# Editing a nanobody against FliW

The target is the flagellar assembly factor FliW from Bacilli.

Target sequence: MKLRTKHLGEVEVEESAIYTFEQGLPAFEEETSFVLLPFSSDDTFWMLQSMRTPKLALVIADPFVFFPDYRVELTDVVIEQLAIEKEEDVAIFSVLTLQEPFTNTTANLQAPIVLNAAEKKGKQMVGTDTAFKTKHPLFPRDQKQAATEAKGGSSC

Starting nanobody, numbered sequentially along the chain: QVQLQESGGGLVQPGSSLRLSCAASGFTFDEYFMHWVRQAPGKGPEWVSIISDDSDVINYATSVKGRFSISRDNPSKTLYLQMNSLRPEDSAVYYCARDTFPWIPDYPLDLDFEYRGQGTQVTVSS

Computed backbone of the complex, before any changes:
Amino acid sequence: MKLRTKHLGEVEVEESAIYTFEQGLPAFEEETSFVLLPFSSDDTFWMLQSMRTPKLALVIADPFVFFPDYRVELTDVVIEQLAIEKEEDVAIFSVLTLQEPFTNTTANLQAPIVLNAAEKKGKQMVGTDTAFKTKHPLFPRDQKQAATEAKGGSSC
Amino acid sequence: QVQLQESGGGLVQPGSSLRLSCAASGFTFDEYFMHWVRQAPGKGPEWVSIISDDSDVINYATSVKGRFSISRDNPSKTLYLQMNSLRPEDSAVYYCARDTFPWIPDYPLDLDFEYRGQGTQVTVSS
Repeated sequence: MKLRTKHLGEVEVEESAIYTFEQGLPAFEEETSFVLLPFSSDDTFWMLQSMRTPKLALVIADPFVFFPDYRVELTDVVIEQLAIEKEEDVAIFSVLTLQEPFTNTTANLQAPIVLNAAEKKGKQMVGTDTAFKTKHPLFPRDQKQAATEAKGGSSC
Repeated sequence: QVQLQESGGGLVQPGSSLRLSCAASGFTFDEYFMHWVRQAPGKGPEWVSIISDDSDVINYATSVKGRFSISRDNPSKTLYLQMNSLRPEDSAVYYCARDTFPWIPDYPLDLDFEYRGQGTQVTVSS
């Protein structure tokens, strides 16, 4: 199907990429349908795009690529809400706070996006480990210089 | 050079109304989602409301729904918060805040907005 988006224009959407957020997102509780769109050529960065609202999208990333020690413990409530039956169906993403230059971008490790890829359900949850905050730099100081050279803002 | 200046706070009685204003400059105001955030003494910040660039997406924290109304006037680059039926628990410093990128909200659950003003104090007491 076709979807109008503010940031990517008109895109072709597979139904398998559409997720139901039964409780929406914080500040967007009435937005209950989102599509997961590639935001970079290497599948590191994604856009979580509202199916209803063309200008509403979050930029998200796989946090384990950037933070190998990151851990998420799912509560029984989250497991039930997302109808999770198998651990391998779970996908975890971090919402990014984009910056200029892109090398200053941070990831929210405190409140990940949790998806069930089998049931196509999602939610944003708040983790219990206080070591994970809302603004973790994606790029170390030296790596910021290399990232600026390679792809200073991704494909957005 | 992004500047945000809140005004309109004050000391009022419970049940009163106030209208907060936020004057914006140094950026293309009509390209950004805007927020109101508040912080009571000794507490962490609390998100209050969001409005899209052309006001077609509006939402509120549960604690203020039905009492507060966010609006904006893009020609004058001004954000507003109409606060009705004020309660003592609404007492806080109120900040307007801008997202970091056009049309891509920094929220949810990140209340450390890089672009916010100095705030305006609202105190509700008898």

All structures and binding outcomes here are computed predictions, with no experimental measurement behind them.

## Round 1: T100F

Problem: With the starting design as the template, is T100F in CDR3 likely to strengthen binding?

Solution: No, it is predicted to weaken it. Like the threonine, the phenylalanine rests against target Gln99. Elsewhere, binder Asn59 loses its hydrogen bond to target Glu29, and binder Pro105 loses contact with target Phe28 and Leu56. The larger ring may nudge the nanobody out of position, and the template keeps Thr100.

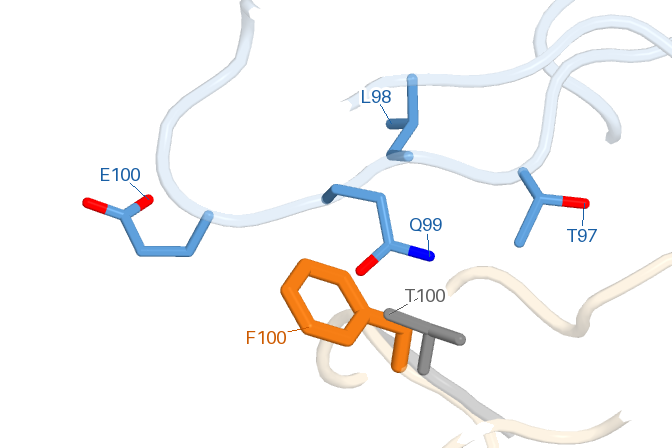
T100F, with the old side chain in gray, the new one in orange, and target Thr97, Leu98, Gln99 and Glu100 in blue. Dashes in these pictures mark polar contacts in a single prediction; the text counts only contacts that most of the models share.

## Round 2: F101R and P108V

Problem: Should the CDR3 pair F101R and P108V be considered a downgrade from the template?

Solution: Yes, a predicted downgrade. In the template, Phe101 lies against target Leu98 and Glu100, and Pro108 against target Pro26. The variant cannot be placed reliably, so its contacts offer no explanation. Losing either an aromatic ring or proline's rigidity could matter, and neither edit is kept.

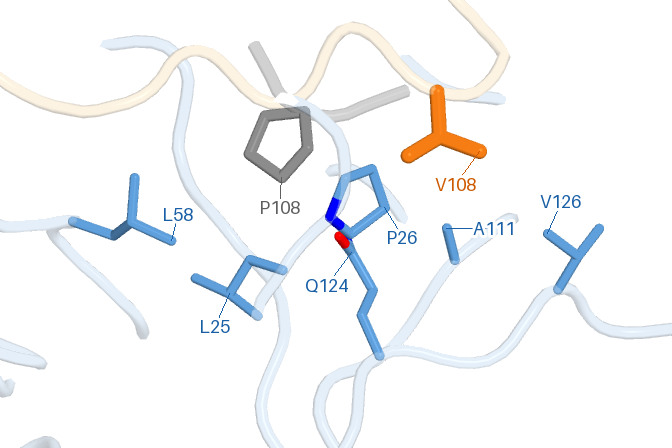
P108V, with the variant laid onto the earlier design's pose, near target Pro26, Leu58 and Ala111.

## Round 3: I50Y and F101D

Problem: Will I50Y in CDR2 and F101D in CDR3 let the binder engage the target more strongly?

Solution: No, less strongly, according to the prediction. Binder Ile50 normally meets target Phe28, while binder Phe101 covers target Leu98. The edits bring bulk to one hydrophobic contact and charge to the other. Either could hurt, but the variant's position is too uncertain to tell. The template stands.

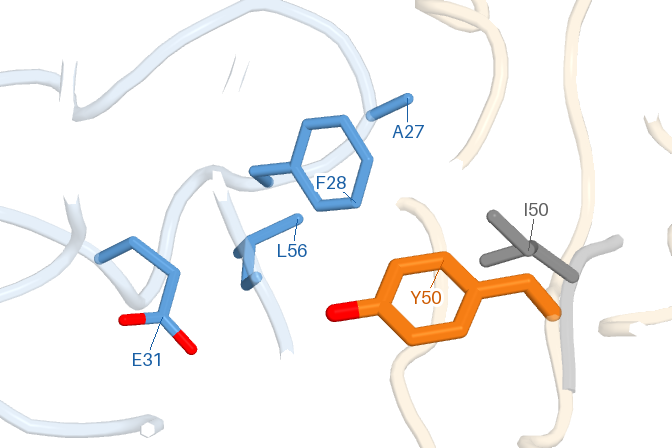
I50Y beside target Ala27, Phe28, Glu31 and Leu56.

## Round 4: Y107D

Problem: Is Y107D in CDR3 likely to strengthen binding?

Solution: Yes, and the predicted gain is large. Binder Tyr107 leans on target Pro26. The aspartate instead sits against Val95, on a target strand, and hydrogen-bonds to target Asn108 and Gln124. Their amide groups can donate hydrogen bonds, which probably makes a compact carboxylate a good match.

The gain comes even though binder Asp53 no longer packs against target Lys55, nor binder Trp103 against target His7. Y107D joins the template.

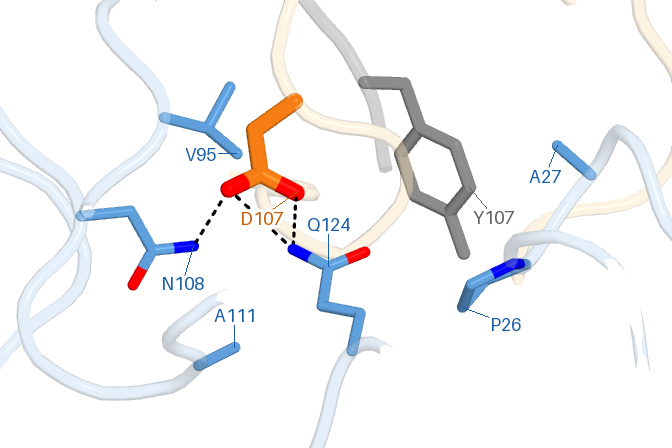
Y107D among target Pro26, Val95, Asn108 and Gln124.

## Round 5: D110Y

Problem: Does D110Y in CDR3 count as a downgrade from the new template?

Solution: Yes, it is modelled as a downgrade. Binder Asp110 hydrogen-bonds to target Thr134 and forms a salt bridge with neighboring Lys135. Tyrosine gives up those interactions to lie across target Gln110, Ala111, Val126 and Thr134. Broader packing apparently fails to repay the lost polar pairing, so Asp110 stays.

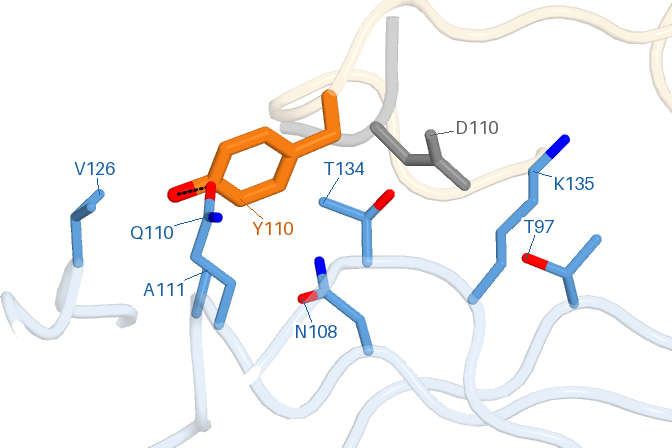
D110Y with target Gln110, Ala111, Val126, Thr134 and Lys135.

## Round 6: F101R and D110A

Problem: Will F101R and D110A, both in CDR3, give the binder a stronger hold?

Solution: No, the computed hold is weaker. Binder Arg101 preserves the contact with target Leu98 and adds a salt bridge to target Glu100. Binder Ala110, however, only grazes target Asn108, Thr134 and Lys135, without the aspartate's hydrogen bond or salt bridge. That loss echoes round 5, although the paired edits cannot be judged separately. Both are dropped.

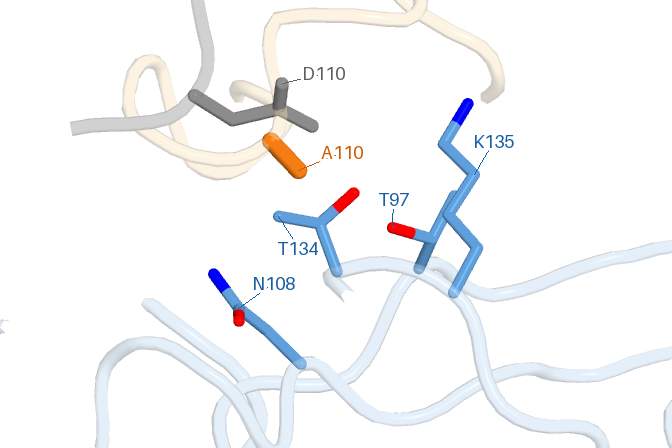
D110A near target Thr97, Asn108, Thr134 and Lys135.

## Round 7: I104L

Problem: Is I104L in CDR3 likely to tighten binding?

Solution: Yes, tighter binding is predicted. Binder Ile104 touches target His7 and Val59, whereas leucine touches His7 and Leu98. Moving the branch point outward may fit this largely hydrophobic spot better.

Elsewhere, binder Val57 gains contact with target Thr53. Binder Asn59 loses its packing against target Ala27 and its hydrogen bond to Glu29, and binder Pro105 eases off target Phe28. I104L is carried forward.

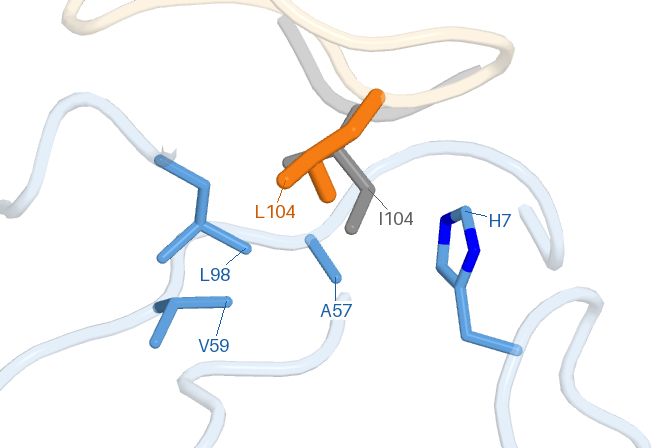
I104L among target His7, Ala57, Val59 and Leu98.

## Round 8: I50L and L104Y

Problem: Should I50L in CDR2 with L104Y in CDR3 be considered a downgrade?

Solution: Yes, a large predicted downgrade. Binder Leu50 still meets target Phe28, and binder Tyr104 reaches target Val59 as well as His7 and Leu98. These contacts do not explain the drop. A shape mismatch at either position is possible, and the template is unchanged.

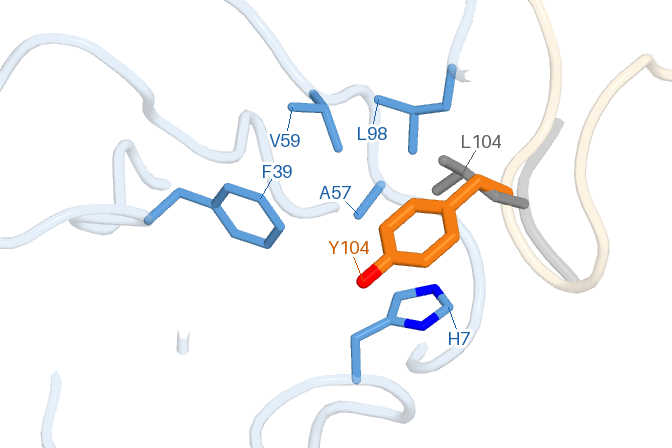
L104Y with target His7, Phe39, Val59 and Leu98.

## Round 9: I50Q and D107S

Problem: Will I50Q in CDR2 and D107S in CDR3 let the binder engage more strongly?

Solution: No, it is expected to engage far less strongly. Binder Gln50 stays against target Phe28 but offers that ring a polar side chain. Binder Ser107 retains contact with target Val95 and the hydrogen bond to Asn108, while losing the bond to target Gln124. Either change could contribute, and neither is kept.

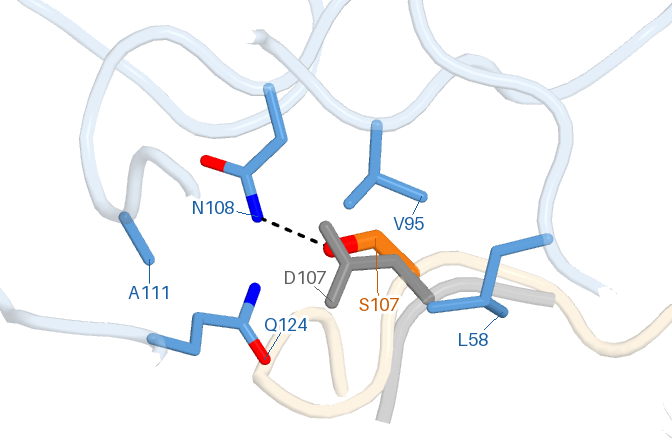
D107S beside target Val95, Asn108 and Gln124.

## Round 10: F33D

Problem: Is F33D in CDR1 likely to strengthen binding?

Solution: No, predicted binding is much weaker. Binder Phe33 only brushes target Lys55 in this template, and aspartate finds no lasting partner. Binder Asp110 and Asp112 even gain packing against target Lys135, so the contacts explain little. Perhaps the ring supports the nanobody's own loops. Phe33 stays.

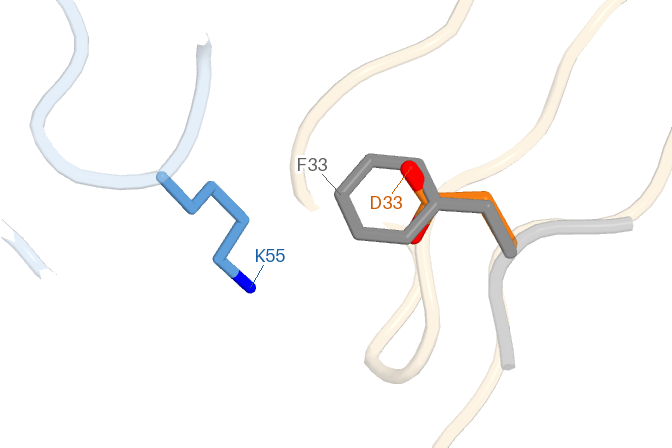
F33D near target Lys55.

## Round 11: D56A and P105K

Problem: Is the variant with D56A in CDR2 and P105K in CDR3 a step down from the template?

Solution: Yes, a steep one in the prediction. Binder Ala56 loses the aspartate's packing and salt bridge with target Lys55. Binder Lys105 presses against target Phe28, Leu56 and Leu58, where proline makes only glancing contact with the target. Binder Val57 and Thr100 lose target Thr53 and Thr97 respectively, while binder Asp110 and Asp112 gain packing against target Lys135.

The missing salt bridge, a charge on hydrophobic surface or a looser loop could each be responsible. Both edits are discarded.

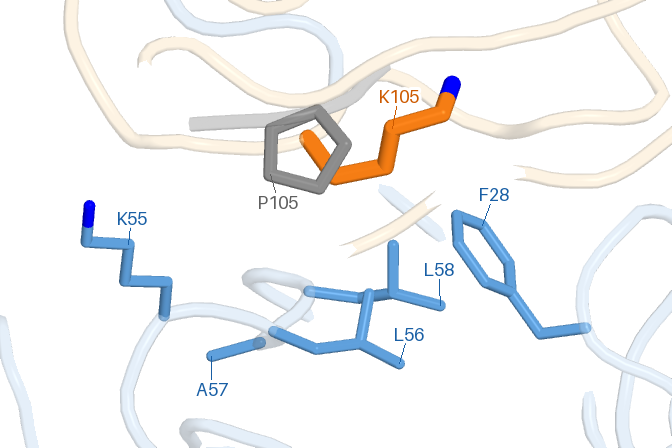
P105K alongside target Phe28, Lys55, Leu56 and Leu58.

## Round 12: D53E

Problem: Will D53E in CDR2 let the binder engage the target more strongly?

Solution: No, about as strongly, as modelled. The longer glutamate keeps the salt bridge to target Lys55 and adds packing against it. The flexible lysine seems able to accommodate either acid, and the template remains as it is.

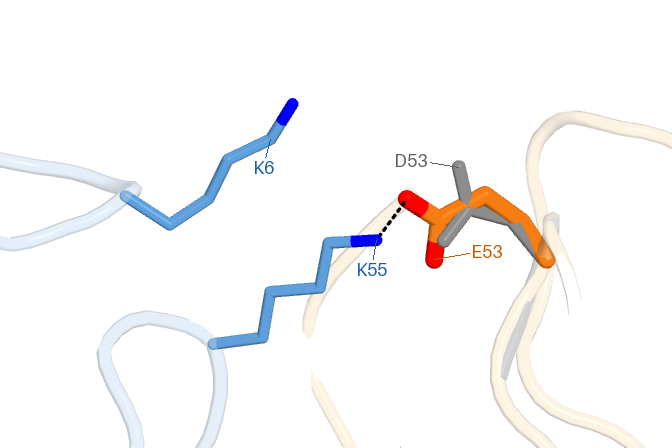
D53E with target Lys6 and Lys55.

## Round 13: N59W and W103D

Problem: Are N59W in CDR2 and W103D in CDR3 likely to strengthen binding?

Solution: No, the predicted effect is about neutral. Binder Trp59 trades a hydrogen bond to the backbone of target Ala27 for one to Glu31, and packs against target Phe28, Thr53 and Leu56. Binder Asp103 keeps the contact with target Lys6 and the backbone hydrogen bond to His7, which needs no particular side chain.

Binder Pro105 regains target Phe28, while binder Leu104 loses target His7. The edits may be individually neutral or may cancel out, and neither is adopted.

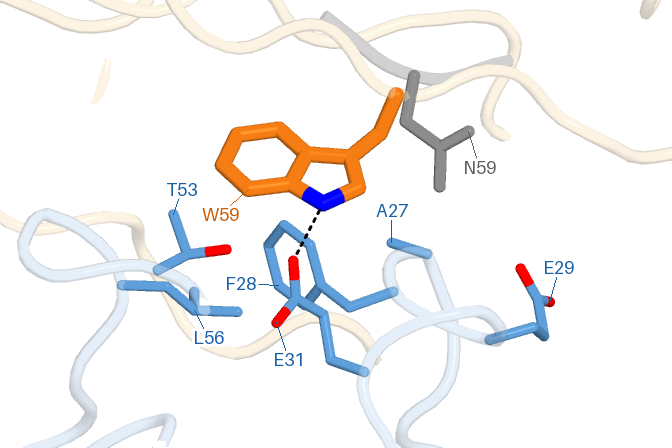
N59W among target Ala27, Phe28, Glu31, Thr53 and Leu56.

## Round 14: S52F and D53E

Problem: Should the CDR2 pair S52F and D53E be considered a downgrade?

Solution: No, a predicted upgrade. Binder Ser52 hardly reaches target Lys55, but phenylalanine packs against both that lysine and target Phe28. Binder Glu53 behaves as in round 12, while binder Asp56 and Val57 lose packing against target Lys55 and Thr53 respectively.

Since D53E alone is neutral on this same template, the gain probably comes from Phe52 filling space, perhaps with the glutamate's help. Both edits enter the template.

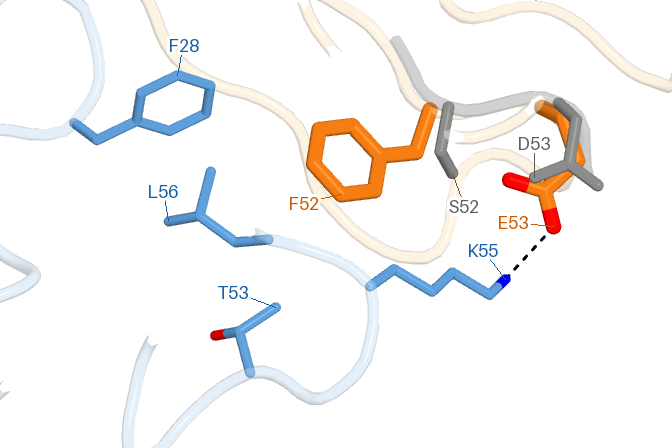
S52F and D53E beside target Phe28, Thr53, Lys55 and Leu56.

## Round 15: T100I

Problem: Will T100I in CDR3 give the binder a stronger grip?

Solution: No, the expected grip is far weaker. Binder Thr100 now rests against target Thr97, and the variant yields no trustworthy placement to compare. Together with T100F, this suggests that the position needs threonine's small size or its hydroxyl. Thr100 stays.

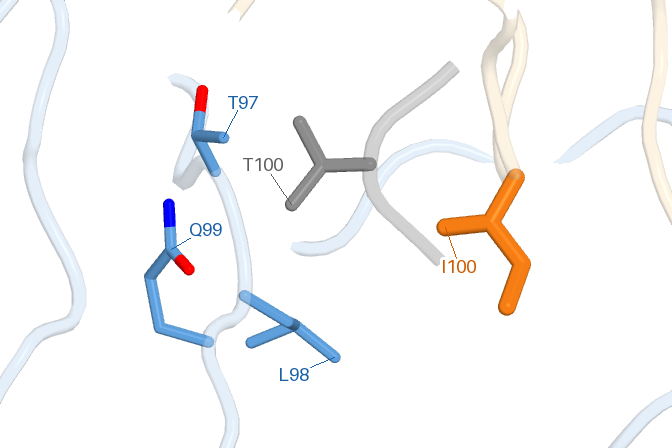
T100I, with the variant superimposed on the earlier design's pose, near target Thr97, Leu98 and Gln99.

## Round 16: N59W

Problem: Is N59W in CDR2, on its own, likely to strengthen binding?

Solution: No, weaker binding is predicted. Tryptophan contacts target Phe28, Glu30 and Glu31 but forfeits the hydrogen bond to the backbone of target Ala27. Binder Phe52 also loses target Phe28, suggesting that the binder's rings compete for it. That conflict could not arise in round 13, with serine at binder position 52. The template keeps Asn59.

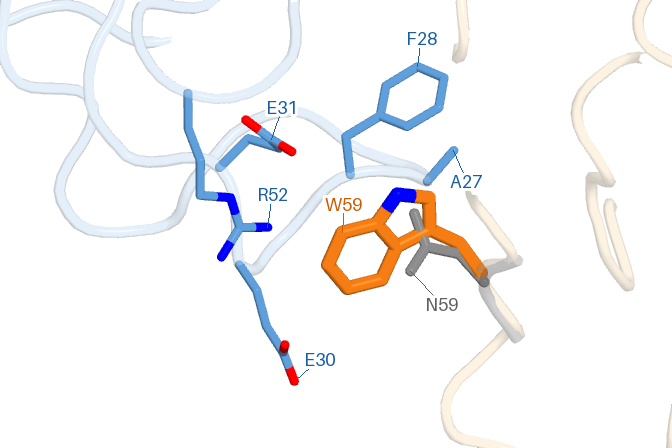
N59W with target Ala27, Phe28, Glu30 and Glu31.

## Round 17: L104Q

Problem: Does L104Q in CDR3 amount to a downgrade?

Solution: Yes, a computed downgrade. In this template, Leu104 nestles against target His7, Val59 and Leu98. Glutamine replaces that packing with hydrogen bonds to His7 and the backbone of target Ala57. These probably cannot offset the lost hydrophobic contact and the cost of taking an amide out of water. Leu104 stays.

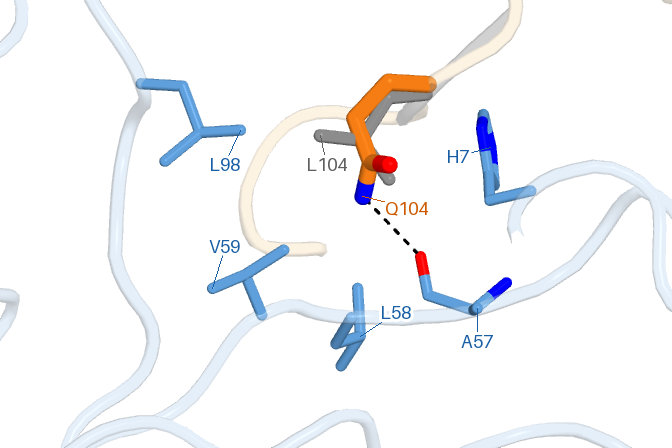
L104Q among target His7, Ala57, Val59 and Leu98.

## Round 18: D107L

Problem: Will D107L in CDR3 let the binder engage more strongly?

Solution: No, less strongly, in the prediction. Leucine contacts target Leu25, Phe28 and Leu58, abandoning target Val95 and the hydrogen bonds to Asn108 and Gln124. Binder Pro108 loses target Leu58, and binder Asp110 loses its salt bridge to target Lys135.

New packing by binder Asp56 and Phe101, against target Lys55 and Gln99 respectively, does not compensate. Asp107 appears to hold this stretch of loop in place, and it stays.

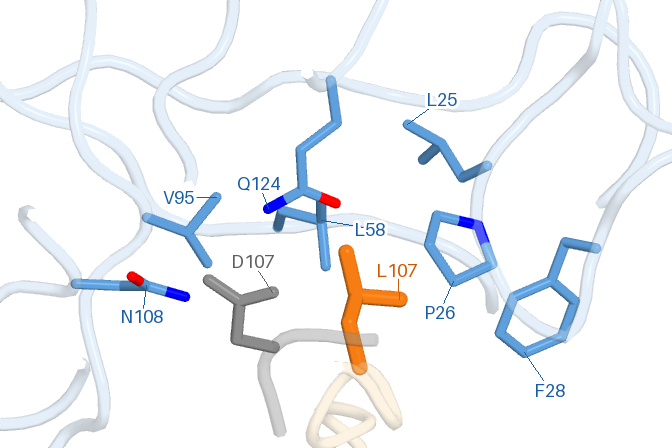
D107L with target Leu25, Phe28, Leu58, Val95, Asn108 and Gln124.

## The best design

The best design is the template from round 14. It carries S52F, D53E, I104L and Y107D, and its confidently predicted interface is far better than the starting one.

Final sequence: QVQLQESGGGLVQPGSSLRLSCAASGFTFDEYFMHWVRQAPGKGPEWVSIIFEDSDVINYATSVKGRFSISRDNPSKTLYLQMNSLRPEDSAVYYCARDTFPWLPDDPLDLDFEYRGQGTQVTVSS

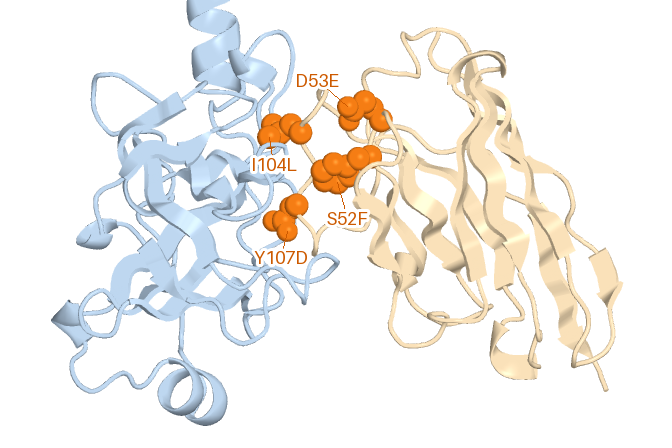
The whole final complex, with the target in pale blue, the binder in pale orange and the side chains that differ from the start as orange spheres.

## What FliW wants from a binder

In CDR3, the predictions favor well-placed acids: binder Asp107 for target Asn108 and Gln124, and binder Asp110 for target Thr134 and Lys135. They also favor a medium-sized hydrophobic residue, Leu104, against target His7, Val59 and Leu98. Binder Phe101 covers target Leu98, while binder Pro105, Pro108 and Leu109 line the surface around target Pro26 and Phe28, though none of these is edited alone.

In CDR2, the favored arrangement sets Ile50 and the aromatic Phe52 against target Phe28, with Asn59 bonding to the backbone of target Ala27. Acids at binder positions 53, 54 and 56 surround target Lys55, and either aspartate or glutamate appears to serve at 53.

On the binder, the predictions argue against larger hydrophobic residues at 100, glutamine at 104, aspartate at 33, tryptophan at 59 alongside Phe52, and giving up the acid at 107 or 110. They tend to favor a side chain that matches the local chemistry over one that simply touches more of the target.